Target, a DUF7691 domain-containing protein from Actinomycetes: MSYTLAFYTAPLDELTARLEEQGDKGDTEVVAKRAVEFLRELGAPVDAVDHSSAGGEWFRDHFVDEVLGGLIGRDTAAHLVERPLAGTQWSGYPSMGWLTRDEVAAAVAALDEAGDEPLADADDPESEEMLELVNDILHMAAETGQDVVTVYS

Starting antibody Fv (numbered sequentially along each chain, with heavy residues prefixed H:, light residues L: and target residues unprefixed): VH: EVKLVESGGGLVQPGGSLKLSCATSGFTFSDYWMYWVRQNSEKRLEWVAFILPNGLQKFYADIVKGRFTISRDNAKNTLYLQMSRLKSEDTAMYYCTRYKVEYKFKKKKLEVIEDWGQGTLVTVSA VL: DIQMTQTTSSLSASLGDRVTISCRASQDIYGLLNWYQQKPDGTVKLLIFYAKRLYSGVPSRFSGSGSGTDYSLTISNLEQEDIATYFCQQFFTSERTFGGGTKLEIL

Predicted complex (target, then binder):
Amino acid sequence: MSYTLAFYTAPLDELTARLEEQGDKGDTEVVAKRAVEFLRELGAPVDAVDHSSAGGEWFRDHFVDEVLGGLIGRDTAAHLVERPLAGTQWSGYPSMGWLTRDEVAAAVAALDEAGDEPLADADDPESEEMLELVNDILHMAAETGQDVVTVYS
Amino acid sequence: EVKLVESGGGLVQPGGSLKLSCATSGFTFSDYWMYWVRQNSEKRLEWVAFILPNGLQKFYADIVKGRFTISRDNAKNTLYLQMSRLKSEDTAMYYCTRYKVEYKFKKKKLEVIEDWGQGTLVTVSA
Amino acid sequence: DIQMTQTTSSLSASLGDRVTISCRASQDIYGLLNWYQQKPDGTVKLLIFYAKRLYSGVPSRFSGSGSGTDYSLTISNLEQEDIATYFCQQFFTSERTFGGGTKLEIL
């Protein structure tokens, strides 16, 4: 079993409005599928990263909370992967996250500030690969003035 | 050696059209963001248009929206700017620019690569 | 649109001086600001990216600072080669707006 974190740039306000028009409130899987349909109409899929089911705890507890959270802030890192949207609360799987363009800009600035301090532990190739992808996506969104929306499924 | 060589500039009447090209070599063109930037006779720099590496996302300054089209041919390593309904305000030196940002995890360091061409002059005059 | 204002259009200084060039954004740009140097021959080069990071090969006498809406480029120990026009540029929005430029002349 594998998990995918898919990234989109999209106008968050329009996505939210479309999800609210649907009126669904109960089934997170249905809401996530609808959100993906709207994201493909409103925005663009940017990229996706896969990891195995054995990496699920590694992904949330190590990569998101410790690695990414240590660079851009724990709340920002958590919100990138999981954040309430249009009245929907997520329970880990599926989940959706998002950052506004202002929050994306702040995250990019934080990544640059972190670059003045050497990493104490350089032996983490899985985090390195995933952070390079996340960095590329956040910089693209920041420099194009776009919100970021993610779907973890 | 990185090269960005603009061409296609010239004298054109208001309402006319021109297509600019930027031939590139010395780097992997398809990895880079590409821009057109212009400088008018008053030396003001203006960003014109920009296109992402895969050619699908394109962005334009408001003053050129609907009149200019940016495109790229990754097989030919060439960037284009199709300009239509030209106005006297479009008179400028037009520069082609490459851009890339990388984050090196082990070094915790951003690396930026940006280079400009020499420009091609567009003159819009009755 | 985000307006980028460089209120000083021309600045004169002597070799060895320290000068500061200011740039103001009409709203917060979160440090997403570049500084460019344009030499008299028309050549444009990136000096500073993300408000304070030196571009590769740029002498350490150049430095950038600022946050929010107010940004500065500082040049220490001016040299003859620093005769140029200096532009700021925001890239927080896709408009990527430039300031009007500050021309530096050395007496």

All structures and binding outcomes here are predicted by computation, and none has been measured.

## Mutant 1

L:Phe91 rests against the target's Glu143. Would mutating L:phenylalanine 91 to histidine be preferred over the starting design, our initial baseline?

Result: No, the baseline is predicted to bind better. The mutant cannot be placed reliably on the target. The smaller, more polar ring may cover the glutamate side chain less well.

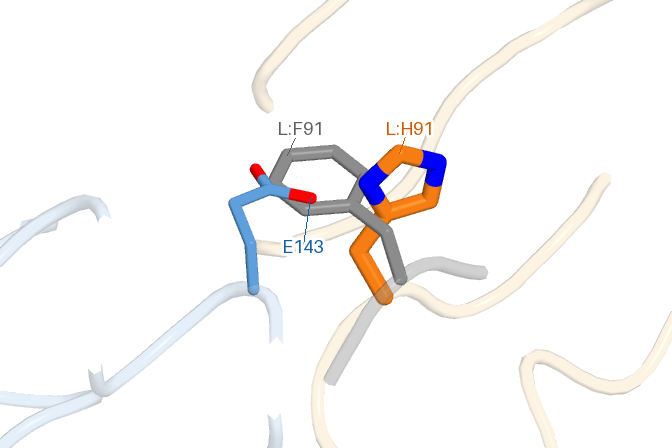
L:phenylalanine 91 (gray) to histidine (orange), beside the target's Glu143 (blue). Dashes in these pictures mark polar contacts in a single prediction; a bond that most other predictions lack is treated as absent in the text.

## Mutant 2

H:Leu110 touches Asp112 and His139, and L:Leu32 touches Ala105. Would mutating H:leucine 110 to valine and L:leucine 32 to glycine be expected to raise or lower binding?

Result: Lower it sharply, most likely. No dependable binding position emerges. Both mutations remove nonpolar bulk, but their effects cannot be separated.

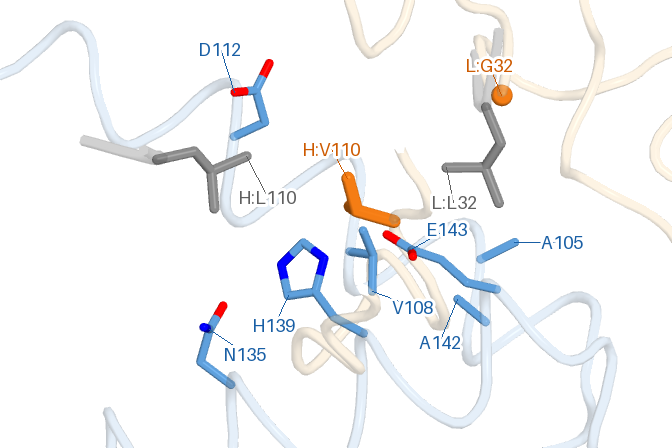
H:leucine 110 to valine and L:leucine 32 to glycine, overlaid on the baseline pose near Ala105, Asp112 and His139.

## Mutant 3

H:Phe59 lies against Thr144, and L:Tyr30 against Asp102 and Ala105. Is mutating H:phenylalanine 59 to tyrosine and L:tyrosine 30 to glycine predicted to give a better binder?

Result: No, predicted far worse, with no clear placement. Removing a whole ring seems more drastic than adding a hydroxyl, though either could contribute.

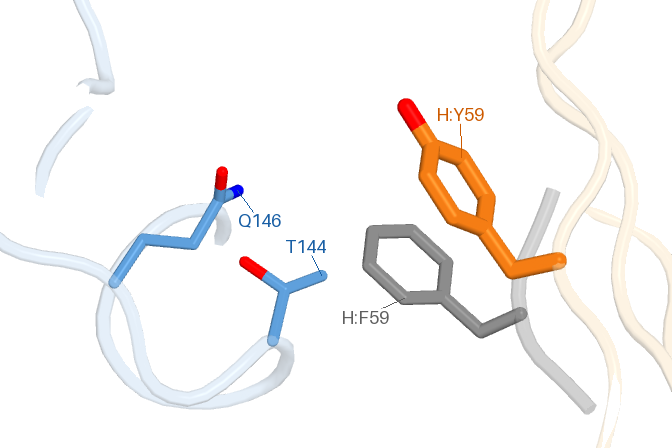
H:phenylalanine 59 to tyrosine, overlaid on the baseline pose near Thr144 and Gln146.

## Mutant 4

L:Tyr30 reaches Asp102 and Ala105 from CDR-L1. Is predicted binding better, worse or the same after mutating L:tyrosine 30 to valine?

Result: Worse. Valine keeps Ala105 but loses Asp102. Elsewhere, H:Leu110 leaves His139 and H:Gln57 meets Pro45. Valine is probably too short to span this turn of the target's helix.

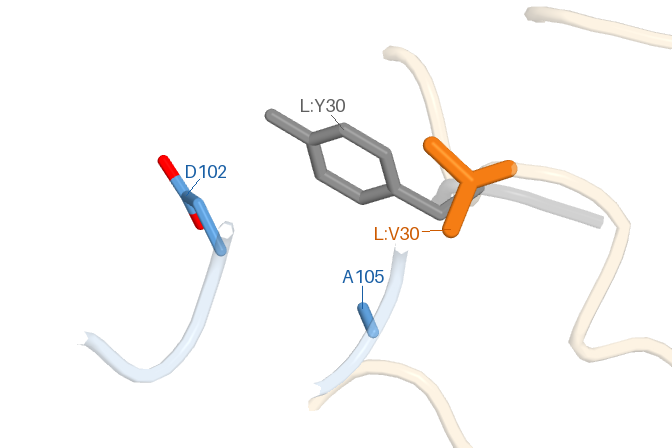
L:tyrosine 30 to valine, with Asp102 and Ala105.

## Mutant 5

In CDR-L3, L:Phe91 contacts Glu143 and L:Ser94 contacts Thr144. How does mutating L:phenylalanine 91 to lysine and L:serine 94 to leucine fare against the baseline?

Result: It fares far worse in prediction, and its position is uncertain. A positive charge near Glu143 may be no substitute for a ring, or leucine may crowd Thr144.

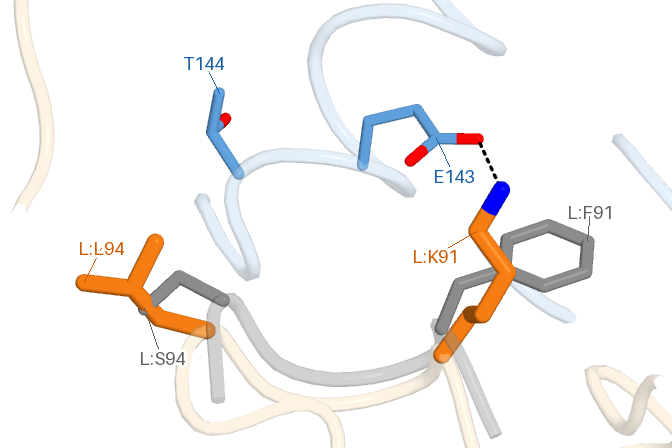
L:phenylalanine 91 to lysine and L:serine 94 to leucine, with Glu143 and Thr144.

## Mutant 6

L:Phe92 sits against Asp102 and Ala105. Is predicted binding lower or higher after mutating L:phenylalanine 92 to glutamate?

Result: Much lower. No convincing complex emerges. Glutamate likely sacrifices aromatic packing while bringing a repelling charge toward Asp102.

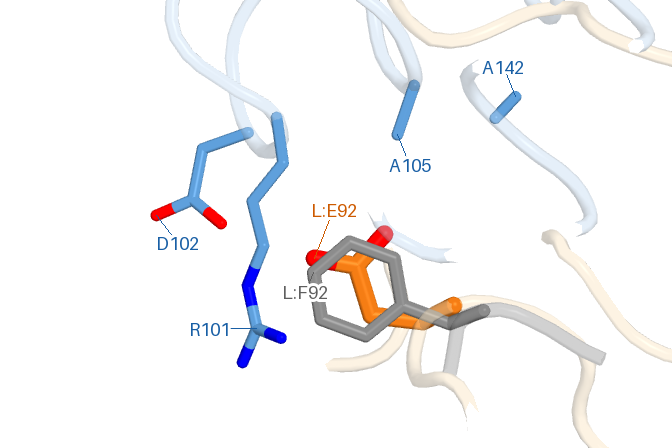
L:phenylalanine 92 to glutamate, overlaid on the baseline pose near Arg101, Asp102 and Ala105.

## Mutant 7

L:Tyr30 covers Asp102 and Ala105, while L:Arg53 in CDR-L2 forms a salt bridge with Asp112. Would mutating L:tyrosine 30 to asparagine and L:arginine 53 to valine be preferred over the baseline?

Result: No, the baseline is predicted to bind far better. The mutant has no reliable placement, plausibly because it gives up a ring and a charge pair together.

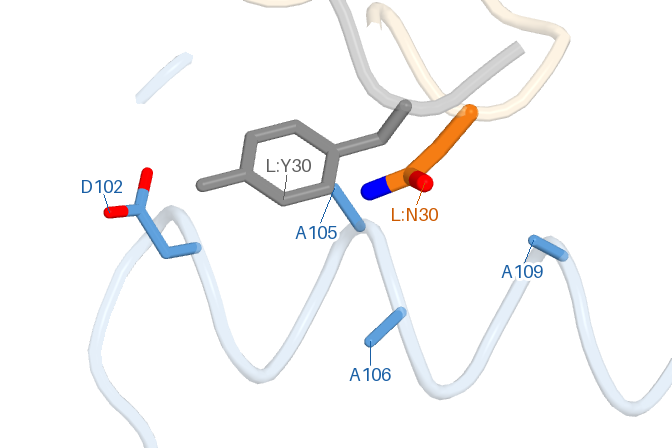
L:tyrosine 30 to asparagine, with Asp102, Ala105, Ala106 and Ala109.

## Mutant 8

L:Arg53 pairs with Asp112, and L:Thr93 grazes Arg101 and Glu143. Would mutating L:arginine 53 to histidine and L:threonine 93 to isoleucine be expected to raise or lower binding?

Result: Raise it, most likely, and both mutations enter the baseline. L:His53 lies against Asp112 and hydrogen-bonds to it, while L:Ile93 only brushes Arg101 and Gly145. The compact histidine may fit Asp112 better than arginine, but neither mutation is tested alone.

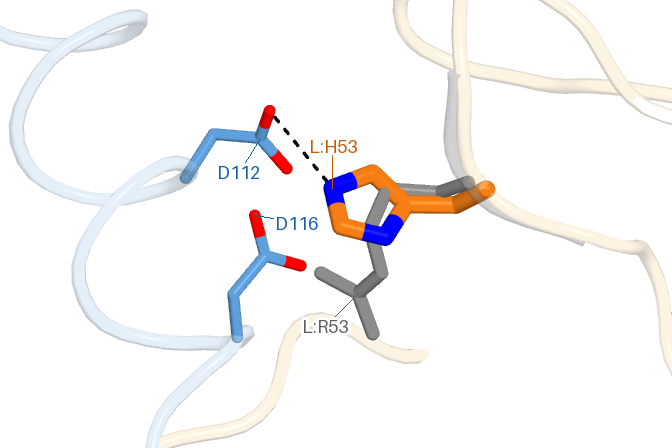
L:arginine 53 to histidine, with Asp112 and Asp116.

## Mutant 9

L:Tyr50 in CDR-L2 touches Val108 and His139 and hydrogen-bonds to His139 and Glu143. Is mutating L:tyrosine 50 to proline predicted to give a better binder?

Result: No, predicted far worse, with the complex poorly defined. Proline has neither the aromatic ring nor the hydroxyl, and it may also distort the loop.

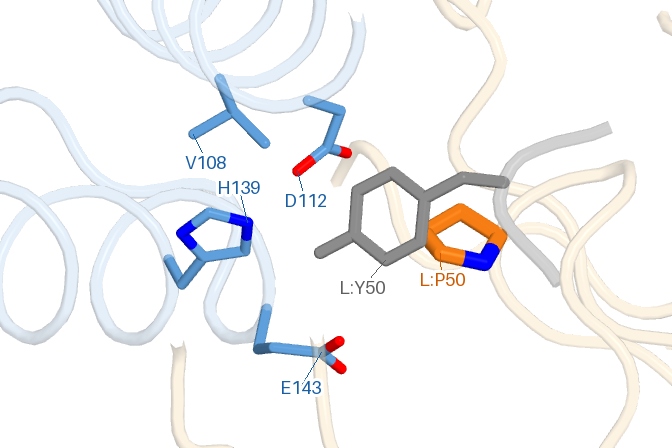
L:tyrosine 50 to proline, with Val108, His139 and Glu143.

## Mutant 10

H:Phe59 in CDR-H2 now contacts Thr144 and Gln146. Is predicted binding better, worse or the same after mutating H:phenylalanine 59 to arginine?

Result: Much worse. No trustworthy placement is found. This uncharged patch probably suits a flat ring better than a flexible, charged chain.

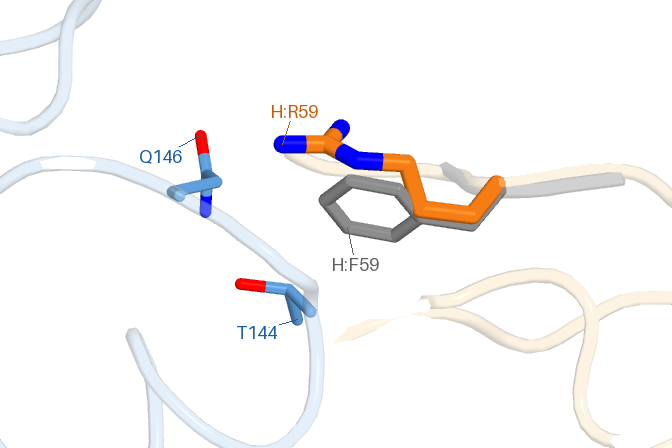
H:phenylalanine 59 to arginine, overlaid on the baseline pose near Thr144 and Gln146.

## Mutant 11

L:Leu32 in CDR-L1 meets Ala105. How does mutating L:leucine 32 to valine fare against the baseline?

Result: It fares far worse in prediction, without a clear binding position. Valine is also nonpolar, so leucine's reach or shape probably matters.

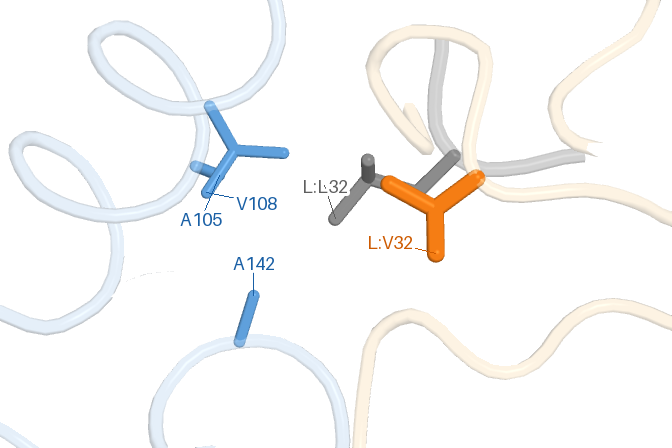
L:leucine 32 to valine, with Ala105, Val108 and Ala142.

## Mutant 12

H:Phe59 covers Thr144 and Gln146, while H:Lys107 in CDR-H3 has no consistent target contact. Is predicted binding lower or higher after mutating H:phenylalanine 59 to glutamine and H:lysine 107 to leucine?

Result: Much lower, and the arrangement is uncertain. A cost from losing the ring would agree with mutant 10, though the leucine could also disturb CDR-H3.

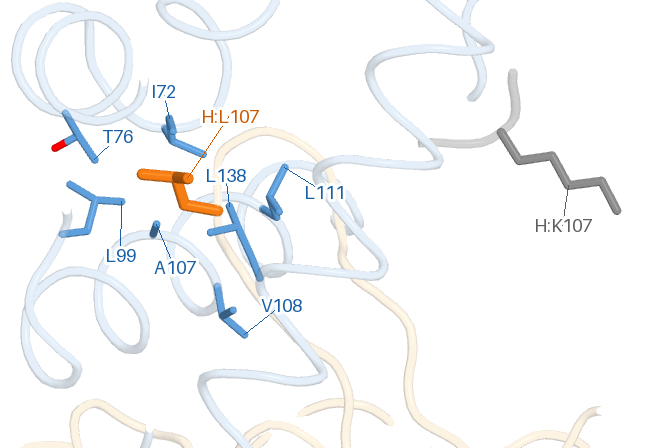
H:lysine 107 to leucine, overlaid on the baseline pose with target residues including Val108, Leu111 and Leu138.

## Mutant 13

L:Tyr50 engages Val108, His139 and Glu143. Would mutating L:tyrosine 50 to glutamine be preferred over the baseline?

Result: No, the baseline is predicted to bind far better. The mutant cannot be positioned with confidence. Glutamine can still form hydrogen bonds, so this loss, like that with proline, suggests the ring matters.

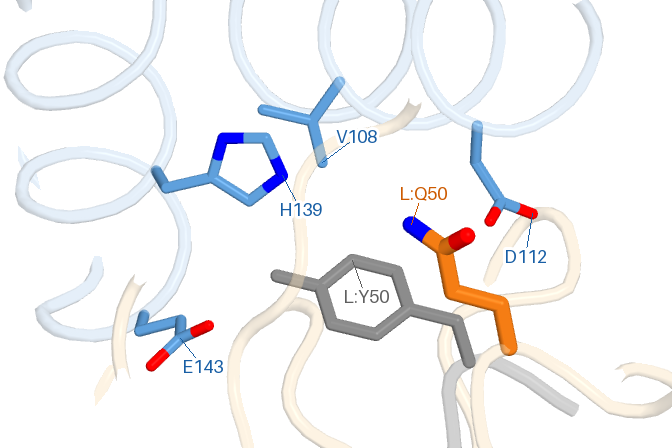
L:tyrosine 50 to glutamine, overlaid on the baseline pose near Val108, His139 and Glu143.

## Mutant 14

H:Val101 in CDR-H3 leans on His139. Would mutating H:valine 101 to proline be expected to raise or lower binding?

Result: Raise it, most likely, and proline joins the baseline. It only skims Glu143, but H:Tyr103 leaves Asn135 to touch His139 and hydrogen-bond to Glu143, while H:Phe105 trades Glu128 for Asn135. Proline's restricted backbone may hold the loop in a shape that positions these neighbours better.

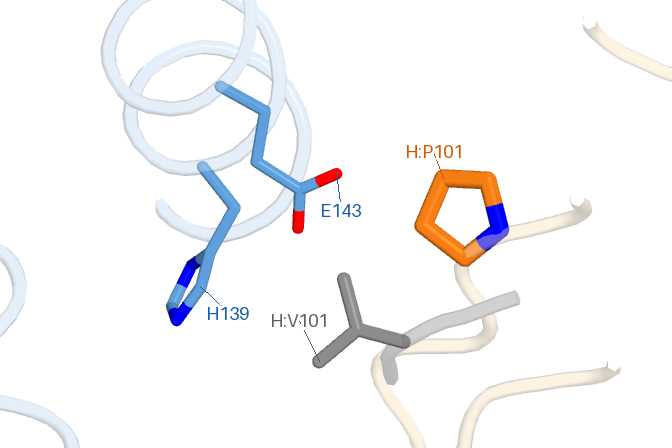
H:valine 101 to proline, with His139 and Glu143.

## Mutant 15

H:Leu110 now only grazes Asp112 and His139, and L:Ile93 rests on Arg101. Is mutating H:leucine 110 to lysine and L:isoleucine 93 to threonine predicted to give a better binder?

Result: Yes, predicted better, and both mutations are kept. H:Lys110 forms a salt bridge with Asp112 and a hydrogen bond to His139, while the restored L:Thr93 scarcely reaches Arg101. H:Gln57 gains contact with Ala44 and a hydrogen bond to Gln146, which H:Phe59 also touches. The new charge pair is a plausible cause, though it is not isolated.

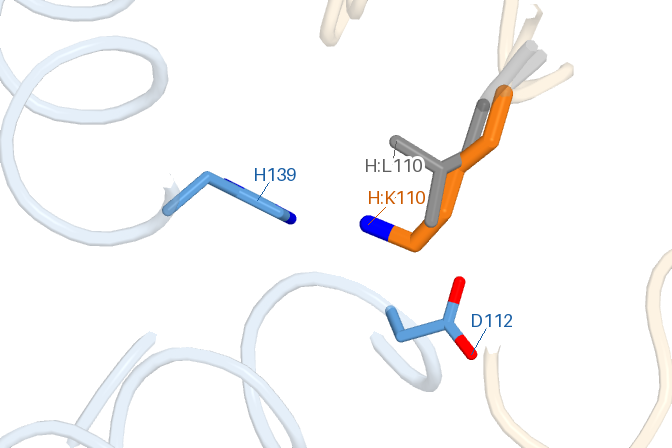
H:leucine 110 to lysine, with Asp112 and His139.

## Mutant 16

H:Lys110 bonds to Asp112 and His139, and L:His53 also bonds to Asp112. Is predicted binding better, worse or the same after reverting H:lysine 110 to leucine and L:histidine 53 to arginine?

Result: Much worse. Arginine regains its salt bridge with Asp112, but leucine hardly meets Asp112 or His139. H:Gln57 loses Ala44 and Gln146, and H:Tyr103 shifts its packing from Glu143 to Asp136. Lysine and histidine together appear to serve this site better than arginine's charge pair does.

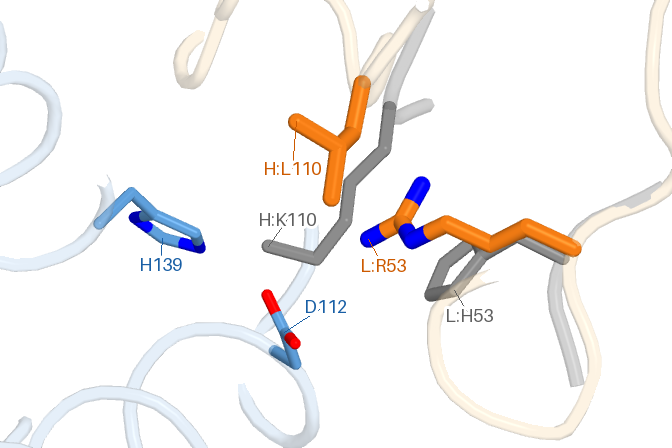
H:lysine 110 to leucine and L:histidine 53 to arginine, with Asp112 and His139.

## Mutant 17

H:Tyr99 and L:Tyr50 both touch and hydrogen-bond to Glu143, and L:Tyr50 also covers Val108 and His139. How does mutating H:tyrosine 99 to histidine and L:tyrosine 50 to phenylalanine fare against the baseline?

Result: It fares worse in prediction. At Glu143, H:His99 keeps only the hydrogen bond and L:Phe50 only the packing. Hydrogen bonds from H:Gln57 to Gln146 and from H:Lys108 to the Ala114 backbone also disappear. Tyrosine may be favored because it does both jobs, though either mutation could account for the drop.

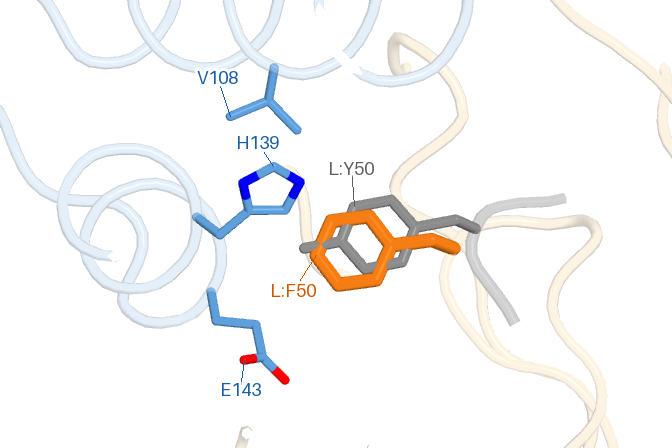
L:tyrosine 50 to phenylalanine, with Val108, His139 and Glu143.

## What the predictions favor

The best design is mutant 15, predicted to bind far better than the start: VH: EVKLVESGGGLVQPGGSLKLSCATSGFTFSDYWMYWVRQNSEKRLEWVAFILPNGLQKFYADIVKGRFTISRDNAKNTLYLQMSRLKSEDTAMYYCTRYKPEYKFKKKKKEVIEDWGQGTLVTVSA VL: DIQMTQTTSSLSASLGDRVTISCRASQDIYGLLNWYQQKPDGTVKLLIFYAKHLYSGVPSRFSGSGSGTDYSLTISNLEQEDIATYFCQQFFTSERTFGGGTKLEIL

It has a confidently modelled interface and three net mutations: H:valine 101 to proline, H:leucine 110 to lysine and L:arginine 53 to histidine.

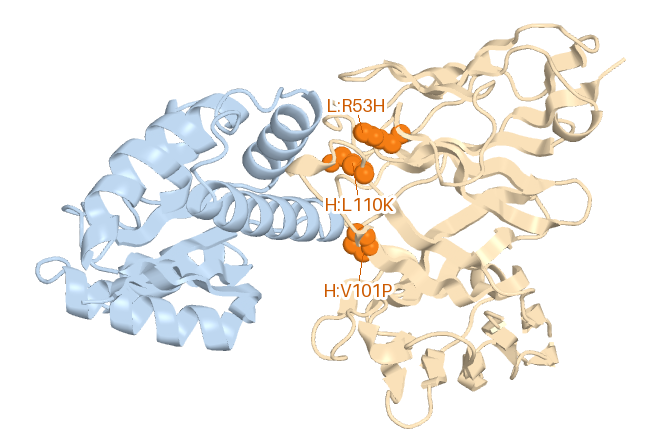
The final complex, with the target pale blue, the binder pale orange and the side chains that differ from the start as orange spheres.

The predictions favor aromatic rings around the target's His139, Glu143 and Thr144. H:Tyr99, H:Tyr103 and L:Tyr50 each combine packing with a hydrogen bond to Glu143, while L:Phe91 covers Glu143 and H:Phe59 covers Thr144. Around Asp102, Ala105 and Ala142, they favor the bulk of L:Tyr30, L:Phe92 and L:Leu32.

Asp112 is best served by H:Lys110 and L:His53 together, a salt bridge beside a hydrogen bond. H:Pro101 appears to help by shaping CDR-H3, where H:Phe105, never mutated here, lies among target leucines.

The changes to avoid are trading the interface rings for small, polar or charged side chains, shortening L:Leu32, and placing an acid beside Asp102.